User: The target is an acyl-CoA thioesterase from Actinomycetota.

Target sequence: MLTQLPRTPRDTRGASRMAFAHTIRARYGEVDMQGVVFNAHWLTYFDDCATRFFDWLGFAPKETFVSGGGFDFMLVKALVEWKGSAGFDDEIRIDVAPARIGNSSFDLQYSSSVDGRPACDARVTYVLIEPGTSRSREIPAELRSKLEGSRPRAT

Starting minibinder sequence: MRKRRLILTFELSNRSRFVAVNVYETDDGDLTAEIIAFPRSKAVVRATIDLDDSESKVFETEGIRVIVTVKRKDGRTHIVMEITFDN

Reply: All structures and outcomes here are model predictions, untested by experiment.

User: How's binding affected by R5L and F10W in the binder?

Reply: Negatively, the predictions say. Binder position 5 makes no lasting contact either way. Phe10, on the first strand, rests against the target's Val80 and Trp82; tryptophan trades Trp82 for Leu43 and Phe46. Other contacts disappear too, so its bulk may disturb the fit.

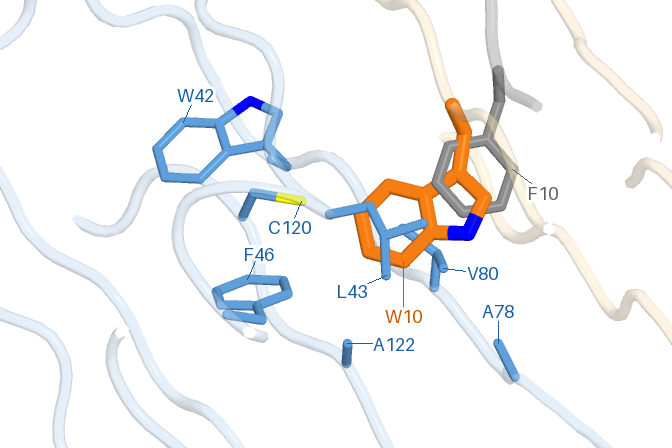
F10W near target Leu43, Phe46 and Val80, with old side chains gray, new ones orange and target residues blue. Throughout, dashed lines are the polar contacts of just the one model drawn; the text goes by what most predictions agree on, which may be fewer bonds.

User: How does L8F with F10Y look for binding?

Reply: Very poor; predicted binding deteriorates sharply. Phe8 keeps the leucine's contacts with target Asn39 and Trp82, while Tyr10 gives up Trp82 for Leu43. Enlarging both neighbors may crowd this patch.

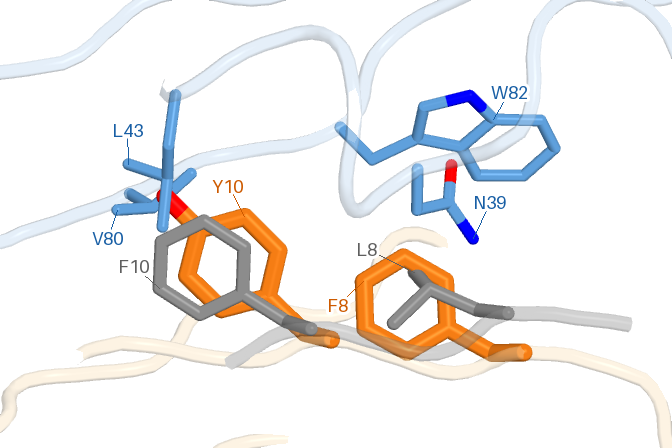
F10Y and L8F beside target Asn39, Leu43, Val80 and Trp82.

User: Would you keep the L6K, T9Y, K71R mutant or drop it?

Reply: Either way; predicted binding hardly shifts, so the starting sequence remains the working design. Binder position 6 stays off the target, position 9 exchanges target Phe38 for Ala40, and position 71 still just grazes target Glu81.

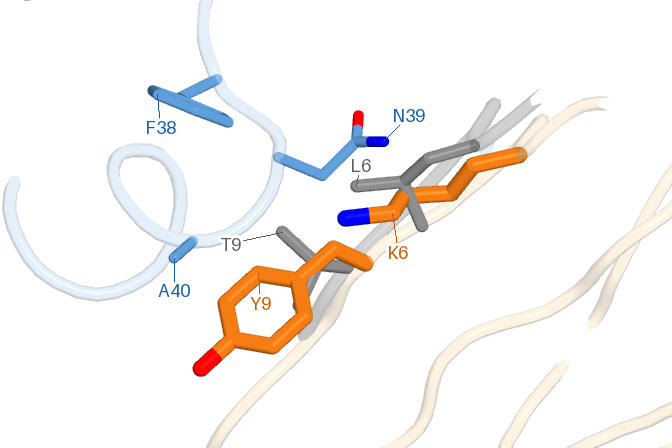
T9Y and L6K, with target Phe38, Asn39 and Ala40.

User: What do L8Y and F10W do to binding?

Reply: They're predicted to weaken it greatly. Tyr8 retains target Asn39 and Trp82, and Trp10 adds Trp42, Leu43 and Phe46. But the binder's Thr9, Ile79 and Glu82 lose contacts, suggesting that the big rings fit at the expense of the surrounding interface.

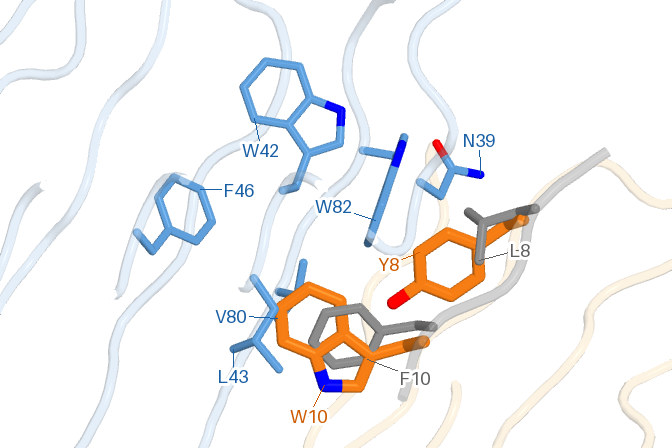
F10W and L8Y among target Asn39, Trp42, Leu43, Phe46 and Trp82.

User: How do L8Q, L12Y and E82R look?

Reply: Very poor; modelled binding falls steeply, with no reliable bound arrangement. In the working design, Leu8 covers target Trp82, Leu12 meets target Leu43 and Leu75, and Glu82 forms a salt bridge with target Lys77. Added polarity, added bulk or the charge reversal could each be responsible.

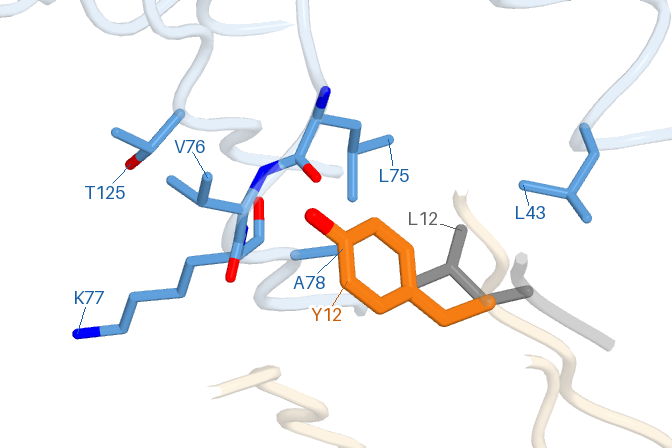
L12Y laid onto the earlier design's pose, near target Leu43, Leu75 and Ala78.

User: Keep or drop L8A, F10D and F85Y?

Reply: Drop them; predicted binding suffers badly, and the binder's placement becomes uncertain. Aspartate would put a charge where Phe10 meets the hydrophobic target Val80 and Trp82, a plausible cause. Shortening Leu8 or adding a hydroxyl to Phe85, beside target Leu75, may also matter.

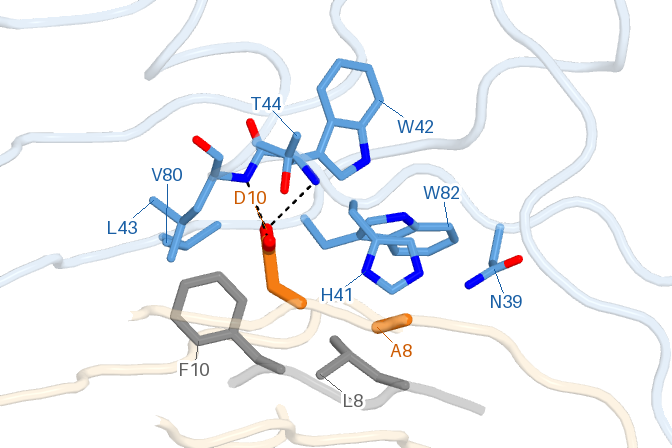
F10D and L8A near target Asn39, Leu43, Val80 and Trp82.

User: How's binding affected by E11A, R15Y and K71R?

Reply: It isn't, really, in the predictions. Binder positions 11 and 71 only brush the target. The loop residue Arg15 contacts target Met74 and hydrogen-bonds to Ser134 and the Thr133 backbone. Tyrosine loses all that, so these contacts seem dispensable here.

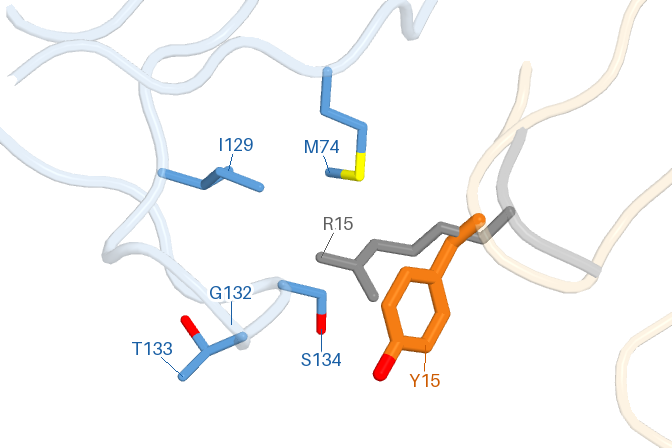
R15Y beside target Met74, Thr133 and Ser134.

User: What's the outlook for L12A, H78M and M81I?

Reply: Poor; computed binding deteriorates. Ala12 loses the leucine's hold on target Leu43 and scarcely reaches Leu75. The binder also shifts: residue 78 moves from target Lys83 to Leu79, and residue 81's backbone pairs with Ala78 instead of Val80. This slipped strand pairing may be the cost, though no single substitution can be blamed.

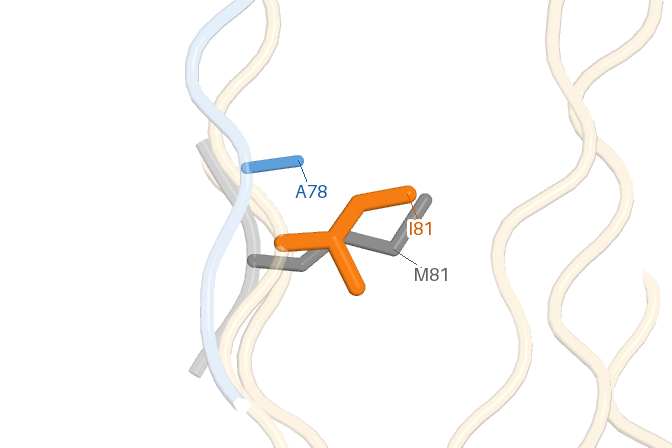
M81I near target Ala78, with the old binder laid onto the new pose.

User: Would you keep T9M, I83D and T84V?

Reply: Drop them; expected binding suffers severely, and no dependable complex emerges. The binder's Thr9 touches target Phe38, Thr84 is peripheral, and Ile83 pairs its backbone with target Ala78. Aspartate is a poor strand former and might disrupt that pairing.

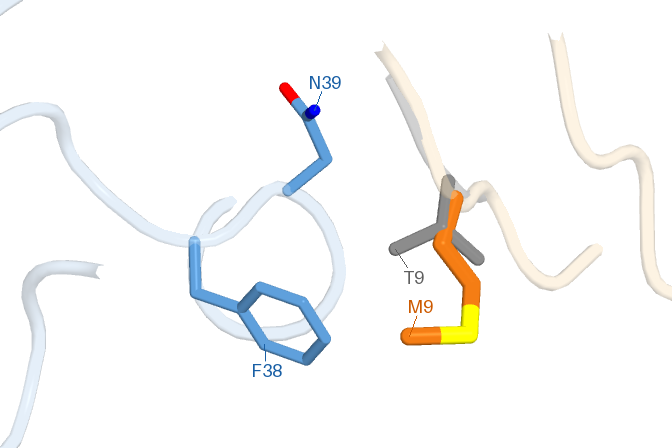
T9M laid onto the earlier design's pose, beside target Phe38 and Asn39.

User: How's binding affected by N14Q and V80D?

Reply: Negatively, by prediction. Gln14 preserves the asparagine's contact with target Met74 and its hydrogen bond to the Leu75 backbone. Replacing the binder's Val80, however, brings a negative charge close to target Glu81. Repulsion could explain why nearby binder residues 78, 79 and 82 lose contacts.

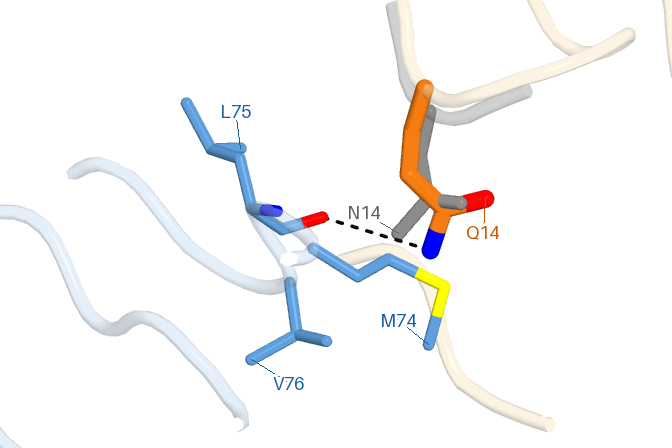
N14Q beside target Met74, Leu75 and Val76.

User: How does I79P with M81I look?

Reply: Promising: predicted binding improves, and this mutant becomes the working design. On the binder's seventh strand, both positions still lie against target Trp82 and keep their backbone hydrogen bonds, 79 to Trp82 and 81 to Val80. The contacts don't explain the gain; perhaps proline and branched isoleucine steady the strand.

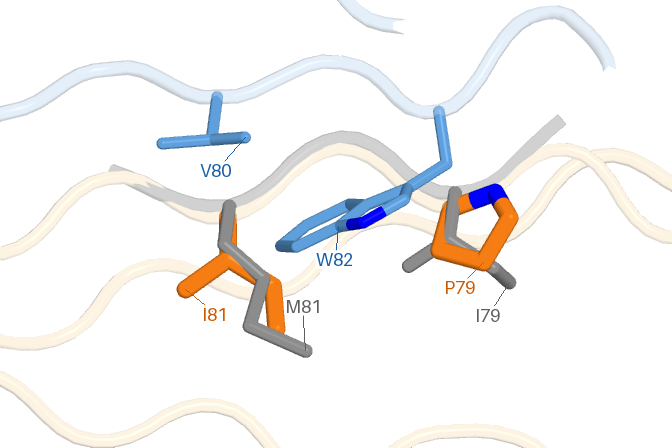
M81I and I79P beside target Val80 and Trp82.

User: Keep or drop R17K, H78R and I83V?

Reply: Either way; modelled binding doesn't shift, and the working design stands. Binder position 17 is off the interface, Arg78 still touches target Lys83, and Val83, a good strand former like isoleucine, keeps the backbone bond to target Ala78.

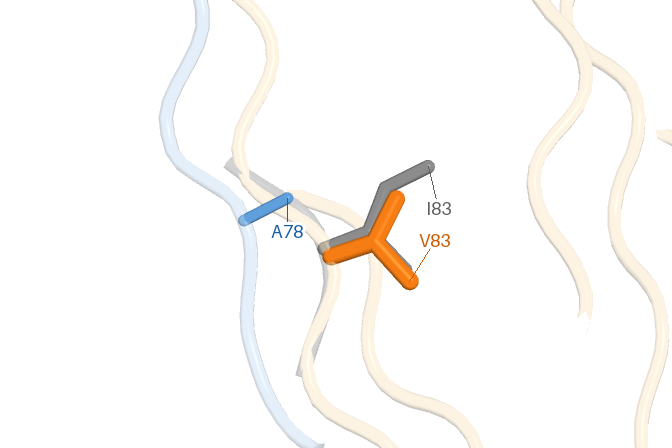
I83V beside target Ala78.

User: What effect do L6K and A20I have on binding?

Reply: Essentially none is predicted, so neither carries forward. These binder positions make no persistent target contact before or after.

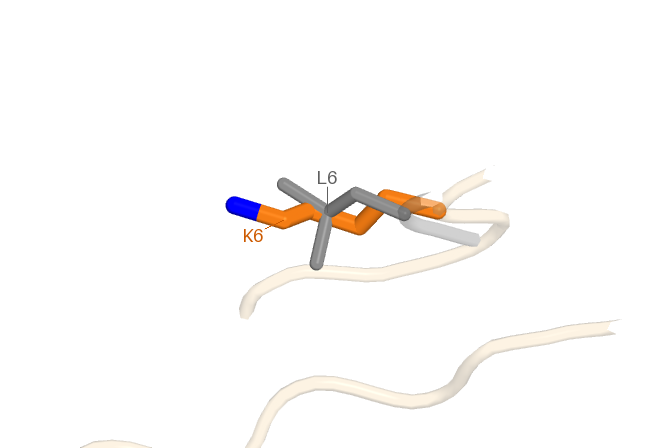
L6K, with no target residue close enough to draw.

User: How do R15Y and H78F look?

Reply: Poor; predicted binding deteriorates. Tyr15 keeps target Met74 but loses the hydrogen bond to Thr133's backbone. Phe78 still meets target Lys83, without histidine's polar groups. R15Y was tolerated in an earlier mutant, so H78F or the changed background may be responsible.

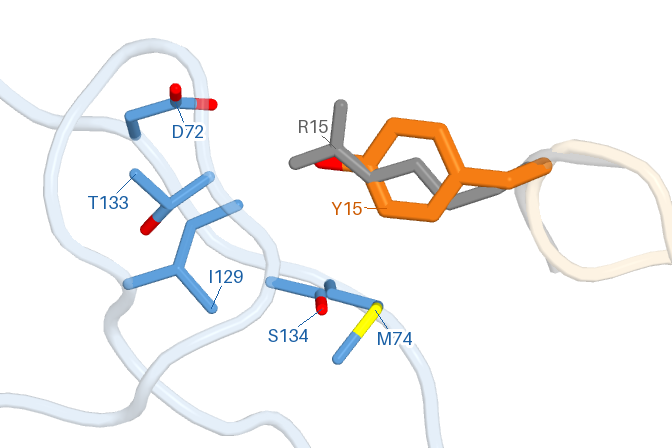
R15Y near target Met74, Thr133 and Ser134.

User: Would you keep L8M with E82R?

Reply: Drop it; predicted binding suffers heavily, leaving no trustworthy pose. Methionine is a mild change beside target Asn39 and Trp82, whereas arginine replaces the binder's salt bridge to target Lys77 with a like charge. Both mutants carrying E82R fare this way, which implicates it without isolating it.

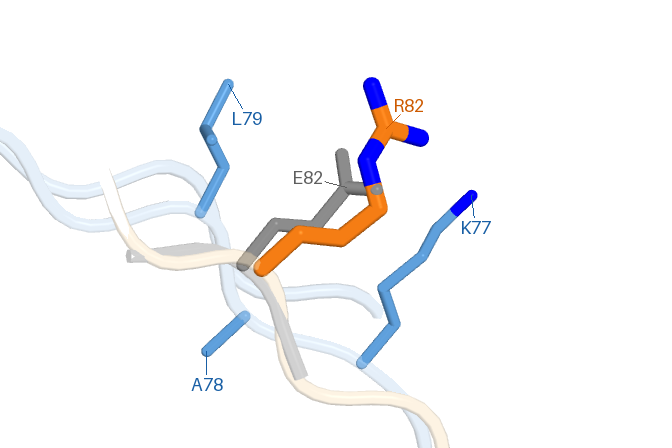
E82R near target Lys77, Ala78 and Leu79.

User: How's binding affected by L8A, F10L and L12A?

Reply: Positively, in the predictions, and all three carry forward. Leu10 keeps the working design's contacts with target Leu43, Val80 and Trp82. Ala8 retains Trp82 but releases Asn39, and Ala12 only skims Leu43 and Leu75. Elsewhere, binder Thr9 reaches target Asn39, Arg15 settles against target Ser134, and Lys71 gains a salt bridge with target Glu81. Smaller side chains may let the binder seat better. Both alanines also appeared in weaker mutants, so the combination seems to matter.

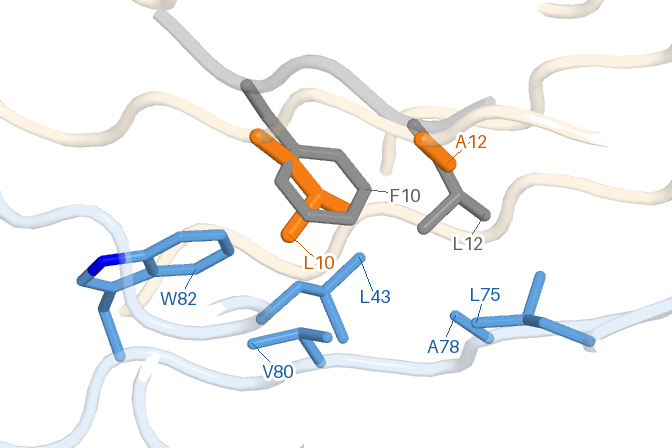
F10L and L12A among target Leu43, Leu75, Ala78, Val80 and Trp82.

User: Which design is best overall?

Reply: This last mutant, combining L8A, F10L, L12A, I79P and M81I. It is predicted to bind better than the starting design, with a confidently modelled interface.

Final sequence: MRKRRLIATLEASNRSRFVAVNVYETDDGDLTAEIIAFPRSKAVVRATIDLDDSESKVFETEGIRVIVTVKRKDGRTHPVIEITFDN

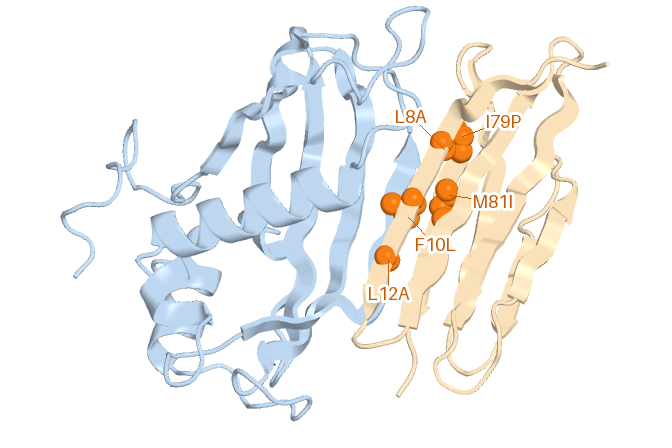
The final complex, with the target pale blue, the binder pale orange and side chains that differ from the start as orange spheres.

User: What does this target want from a binder?

Reply: The predictions favor a strand paired with the target's own: binder residues 79, 81, 83 and 85 make backbone hydrogen bonds to target Trp82, Val80, Ala78 and Val76. Proline at 79 with isoleucine at 81 suits this, as do isoleucine or valine at 83 and phenylalanine at 85.

Against target Leu43, Val80 and Trp82, they favor compact hydrophobic side chains, with leucine at binder position 10 flanked by alanines at 8 and 12. Around that patch, the preferred design pairs Glu82 with target Lys77 and Lys71 with target Glu81, and keeps Asn14 and Arg15 by target Met74 and His78 by target Lys83.

They disfavor tryptophan or tyrosine at binder position 10, aromatic rings at 8, aspartate at 10, 80 or 83, and arginine at 82. Each of these appeared alongside other substitutions, so their individual effects remain inferences.